Nanobody design against a hemerythrin-like domain

This site asks a binder to cover small and aliphatic side chains on a mostly helical surface while accommodating the glutamates and lysines among them and the loops alongside. The target is a hemerythrin-like domain-containing protein from unclassified Comamonadaceae, and the binder is a nanobody, numbered sequentially rather than by an antibody scheme. All structures and effects of mutations described here are computed, not measured.

Target sequence: MSFQWMDDYASGNAVLDTAKKSLFELSEKLEATDDWIALRHVILALYKEMKALFEIEEAWMREAKYAARDVHCQQHADFLERLADRSTDVGKGHMNKKAILKVMTEWAQNHVPGEDAALTRVVQPQS

Starting nanobody: QVQLQESGGGLVQPGGSLRLSCAASGRISSRSYSSWFRQAPGKEREFVATAFRSTGATFYADSVQGRFTVSRDNAKNTVYLQMNSLKPEDTAVYYCAIIHVASYYPSDGYWGQGTQVTVSS

At the start, the binder's CDR2 lies against the target helix running through K48 to I56, while its framework residue F47 covers target A14, V15 and T18. CDR3 reaches target N13, W60 and the C-terminal tail. Each variant is built on, and compared with, the best design so far, called the parent.

1. Versus the parent, the F59H variant is predicted to be a far weaker binder. In CDR2, F59 bridges two helices, resting against target A19, S22, E49 and A52. Histidine keeps a flat ring but is smaller and more polar, which may suit the alanines poorly. The variant cannot be placed reliably, so its own contacts are unknown.

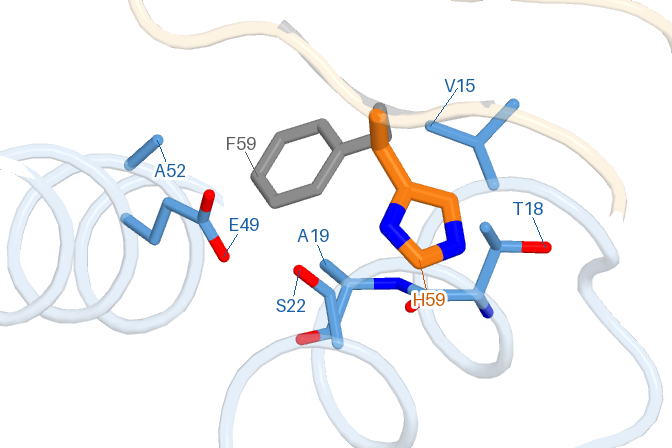
F59H overlaid on the parent's pose near target A19, S22, E49 and A52, with the old side chain gray, the new one orange and target residues blue. Dashes in these pictures mark polar contacts in a single prediction; a bond that most other predictions lack is treated as absent in the text.

2. Carrying Y33L + V101S, the binder forms a much weaker modelled interaction than the parent. Y33 in CDR1 covers target V15 and I56, while V101 in CDR3 sits against target E55, I56 and A59. Both mutations reduce the nonpolar surface available to I56, a plausible cost, but the binding geometry becomes uncertain and neither is isolated.

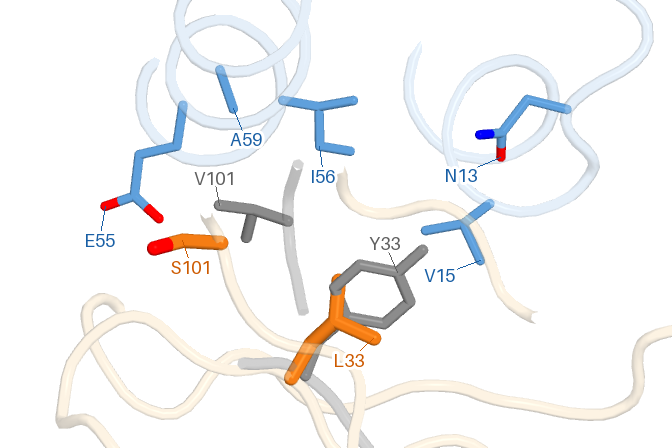
Y33L + V101S beside target V15, E55, I56 and A59.

3. With T50Q + Y104W, predicted binding falls sharply. T50 in CDR2 touches target V15. Y104 in CDR3 lies among target W60, V123, Q124 and P125, and its hydroxyl bonds to the backbone of target S11. A longer polar side chain beside valine or a bulkier ring beside the tail could be responsible, though no dependable complex emerges to show which.

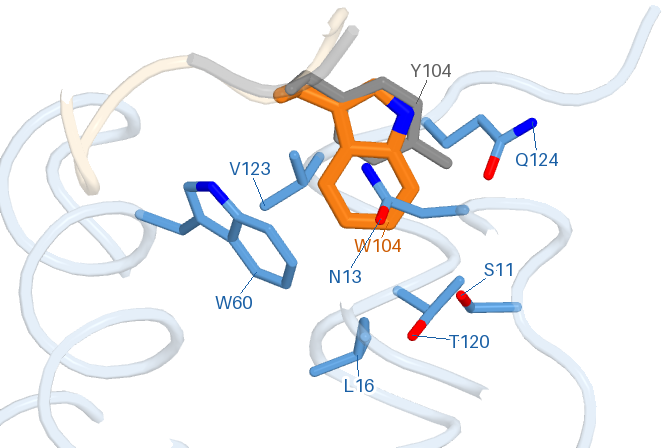
Y104W among target S11, N13, W60, V123 and Q124.

4. The T55R + F59Y variant probably binds far less well than the parent. T55 in CDR2 rests against target K51 and A52, so arginine would bring a positive charge near a lysine. Tyrosine adds a hydroxyl to the ring facing target A19 and S22. Either could disturb the fit, and the new arrangement is unresolved.

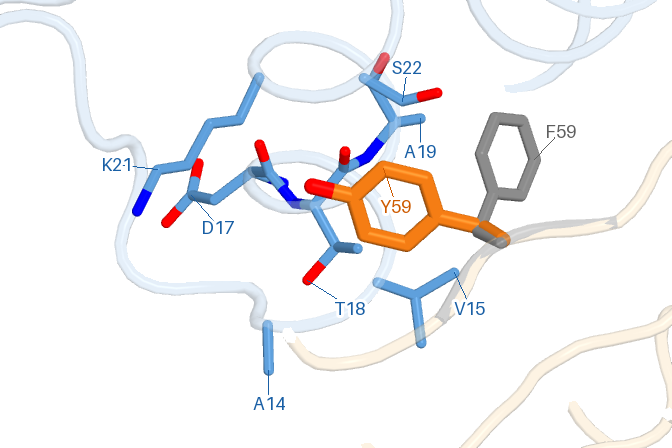
F59Y superimposed on the parent's pose near target T18, A19 and S22.

5. S103L gives an interaction that is computed to be much weaker than the parent's. This CDR3 serine only grazes target N13 and W60, so its contacts do not explain why the model no longer settles on a placement. An effect on the loop's shape is one possibility.

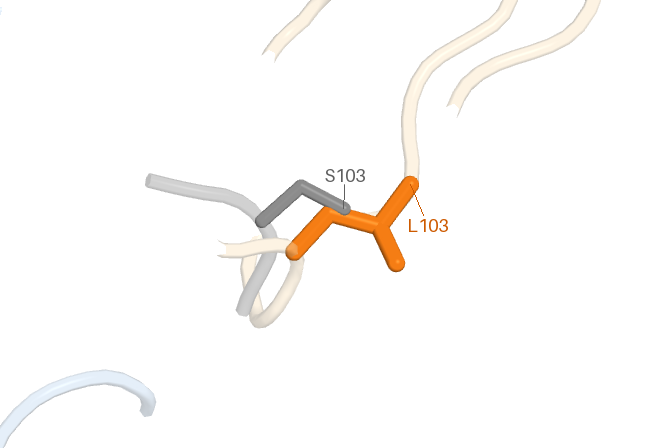
S103L laid onto the parent's pose, with no target residue close enough to be drawn.

6. For V101K + Y105H, expected binding is greatly diminished, and the orientation on the target is unclear. Lysine could in principle pair with target E55, but it replaces a compact hydrophobic group against target I56 and A59. Histidine meanwhile offers target P125 a smaller ring than the CDR3 tyrosine does. The two effects cannot be separated here.

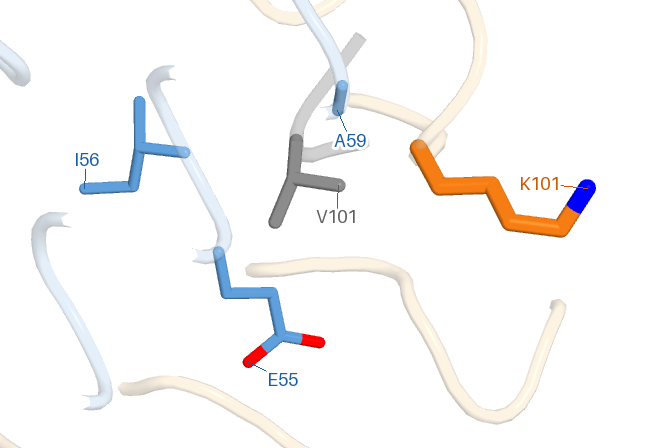
V101K next to target E55, I56 and A59.

7. Against the parent, Y33F + F59S is likely to be the weaker binder by a wide margin. The first mutation removes only a hydroxyl from the ring over target V15 and I56. The second removes the whole ring from target A19 and A52. That is the more drastic chemical change, but neither is tested alone, and there is no trustworthy complex to inspect.

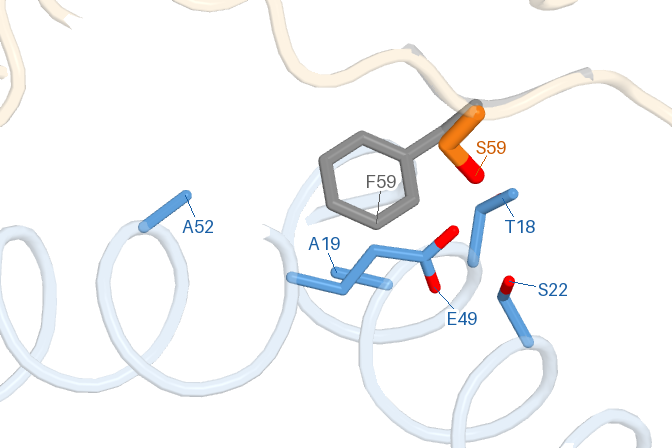
F59S overlaid on the parent's pose, facing target A19, S22, E49 and A52.

8. Carrying F59M, the binder makes a stronger predicted interaction than the parent. Methionine keeps the contacts with target A19 and E49 but gives up S22 and A52, while binder A102 gains a contact with target A59. A flexible nonpolar side chain may let the binder settle differently, although the contacts alone do not clearly explain the gain. This variant becomes the parent.

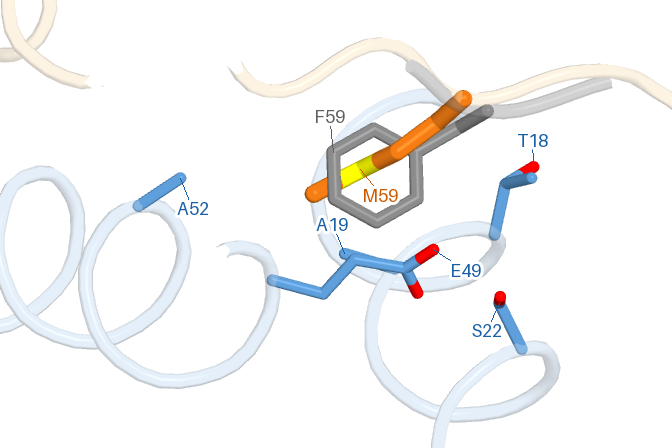
F59M beside target T18, A19, S22, E49 and A52.

9. With A57G + Y105E, modelled binding drops steeply and no placement is convincing. A57 in CDR2 rests against target K48, and Y105 lies on target G12 and P125. Glycine removes a methyl group and may loosen CDR2, while glutamate puts a charge where there is no obvious partner. Either could account for the loss.

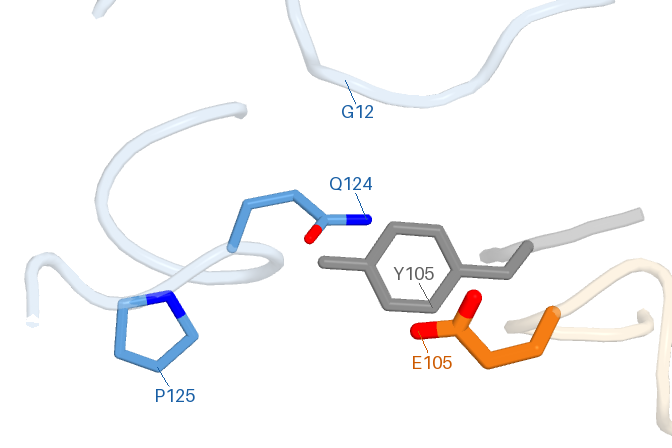
Y105E near target G12, Q124 and P125.

10. Versus the parent, Y104I + Y105H is probably the stronger binder. I104 loses the hydrogen bond to target S11 and the contact with Q124, yet still fits against W60, V123 and P125 and keeps its backbone bond to N13. H105 leaves target G12, hydrogen bonds to the P125 backbone and touches P125 and S127. Elsewhere, binder F52 loses target V15 and binder A102 loses target A59. A better fit to the tail may outweigh these losses, but the credit belongs to the pair. Both mutations are carried forward.

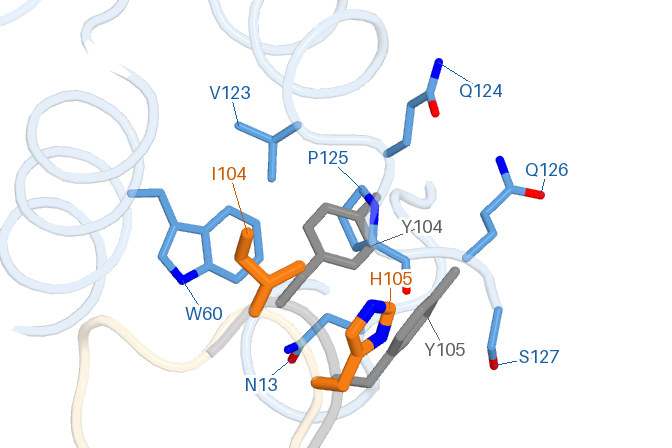
Y104I + Y105H among target N13, W60, V123, P125 and S127.

11. The interaction formed by Y33F + S54F is predicted to be far weaker than the parent's. S54 in CDR2 hydrogen bonds to target E55, which a phenylalanine side chain cannot do. Y33 also loses its hydroxyl, although it keeps a ring for target V15 and I56. The missing bond is a reasonable suspect, unconfirmed because the variant's position is poorly defined.

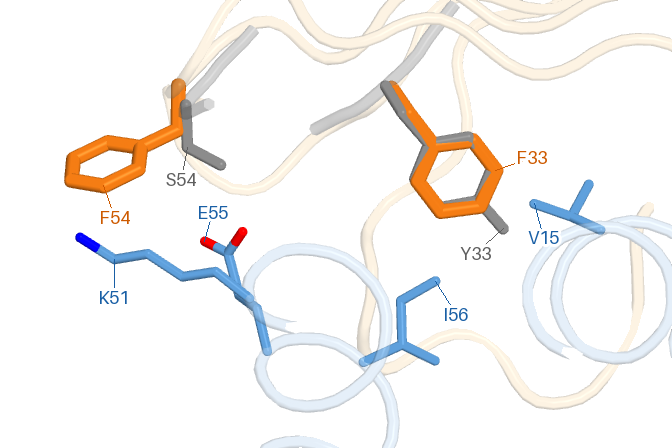
Y33F + S54F superimposed on the parent's pose near target V15, K51, E55 and I56.

12. With F52W + H105Y, computed binding is heavily reduced. Tryptophan enlarges the CDR2 ring that lies against target A52 and I56, and may crowd that helix. Restoring tyrosine removes the imidazole that bonds to the backbone of target P125. The model yields no firm arrangement that would distinguish these explanations.

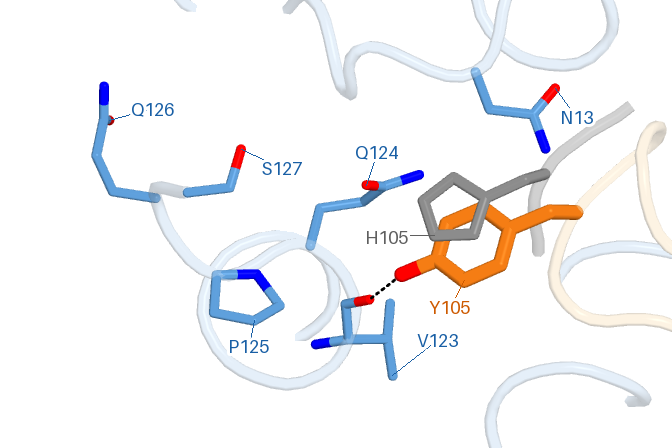
H105Y beside target V123, Q124, P125 and S127.

13. The F52I + M59F variant is expected to bind more strongly than the parent. I52 keeps target A52 but no longer reaches I56, while the restored F59 spreads across target T18, A19, S22, E49 and A52. Binder A102 regains target A59, whereas binder A57 loses target E49 and binder P106 loses target N13. Since methionine is favored over phenylalanine in variant 8, the preference at binder position 59 may depend on context, perhaps on the smaller residue at 52. The pair passes into the new parent.

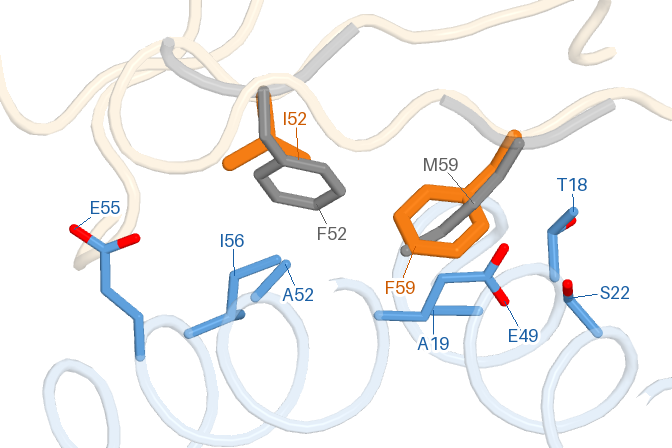
F52I + M59F against target T18, A19, S22, E49, A52 and I56.

14. Carrying S54I + F59L, the binder has a much weaker modelled interaction than the parent, with no reliable geometry. Isoleucine cannot keep the side-chain hydrogen bond to target E55. Leucine remains nonpolar, but its branched shape may cover target A19 and A52 less well than phenylalanine or methionine. The loss cannot be assigned to either mutation.

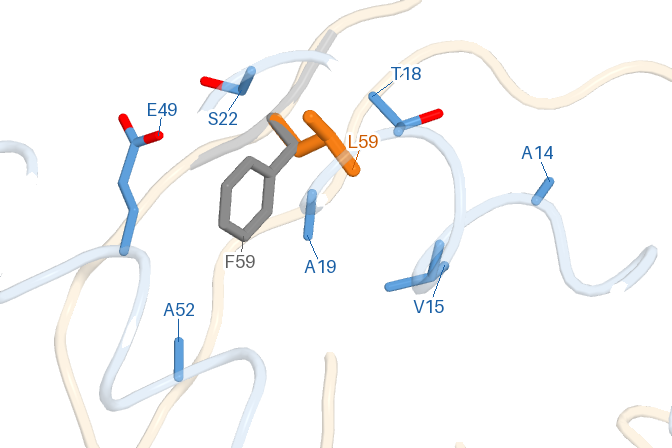
F59L overlaid on the parent's pose near target T18, A19, S22, E49 and A52.

15. For R31Q + S54W, predicted binding is far lower and the docking is uncertain. R31 in CDR1 only brushes target E55 and A59, and in the starting design it lies near the like-charged target R62. Any relief from neutralizing it comes with the replacement of the small hydroxyl partner of target E55 by a large indole, which may be the greater cost.

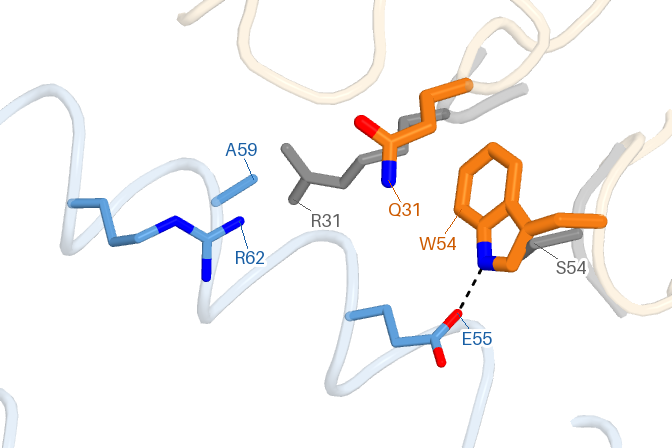
R31Q + S54W near target E55, A59 and R62.

16. Compared with the parent, Y33H + S35W is probably a much weaker binder. Histidine presents a smaller, more polar ring to target V15 and I56. S35 in CDR1 sits at the edge of contact with target V15, where tryptophan may not have room. Both explanations are tentative, since the complex is not clearly defined.

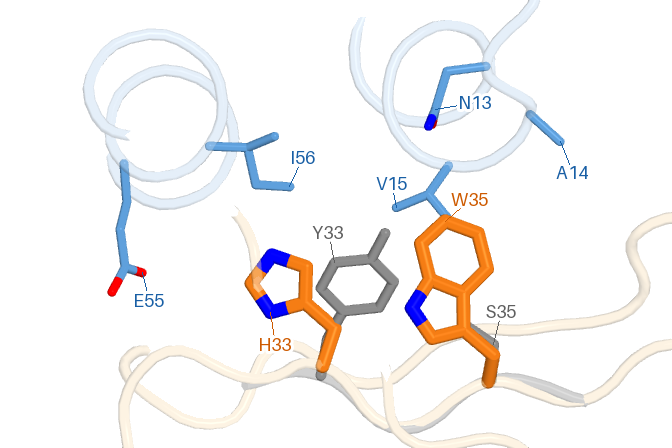
Y33H + S35W laid onto the parent's pose beside target A14, V15 and I56.

17. V101N + I104Y forms an interaction computed to be far weaker than the parent's, without a settled orientation. Asparagine brings a polar amide to target I56 and A59. Tyrosine returns to the patch formed by target W60, V123 and P125, which accepts it in earlier parents. That casts more suspicion on V101N, although tyrosine is untested on its own in this background.

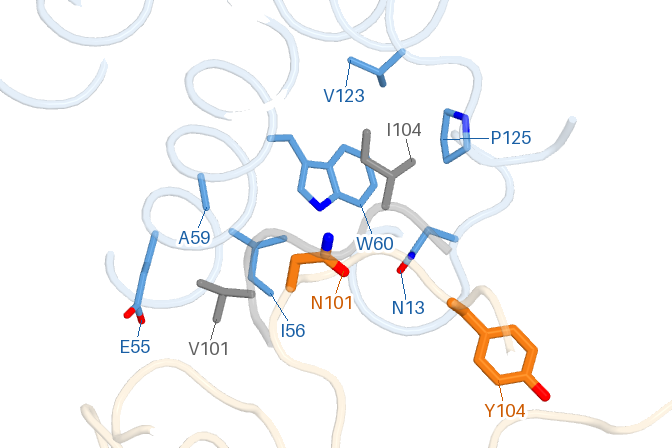
V101N + I104Y superimposed on the parent's pose near target I56, A59, W60, V123 and P125.

The best design overall is variant 13, which differs from the start by F52I + Y104I + Y105H. It is predicted to bind far more strongly than the starting nanobody, and its interface is modelled with confidence.

Final nanobody: QVQLQESGGGLVQPGGSLRLSCAASGRISSRSYSSWFRQAPGKEREFVATAIRSTGATFYADSVQGRFTVSRDNAKNTVYLQMNSLKPEDTAVYYCAIIHVASIHPSDGYWGQGTQVTVSS

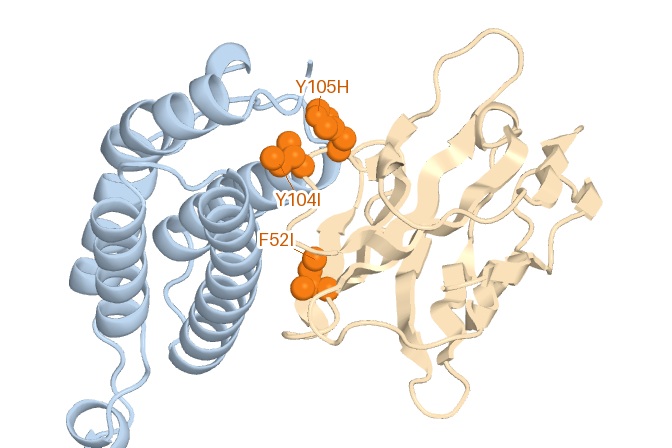
The whole final complex, with the target pale blue, the binder pale orange and the side chains that differ from the start as orange spheres.

On this target, the predictions favor close nonpolar coverage of the helices. Binder Y33, F47 and T50 surround target V15, while Y33 and V101 share target I56. Binder position 59 favors a substantial nonpolar side chain over target A19: methionine alongside F52, or phenylalanine alongside I52. At the tail, the favored pair is an aliphatic I104 against target W60, V123 and P125, with H105 hydrogen bonding to the P125 backbone. Binder S54 supplies a small polar partner for target E55, and the CDR3 backbone bonds to target N13 and W60.

The predictions argue against histidine at binder position 59 and leucine at 103, each tested alone. They also disfavor variants with polar or charged residues at 101, large hydrophobes at 54, replacements for Y33, or tryptophan at 35, 52 or 104. Those cautions are less certain, because each of these mutations appears only alongside another.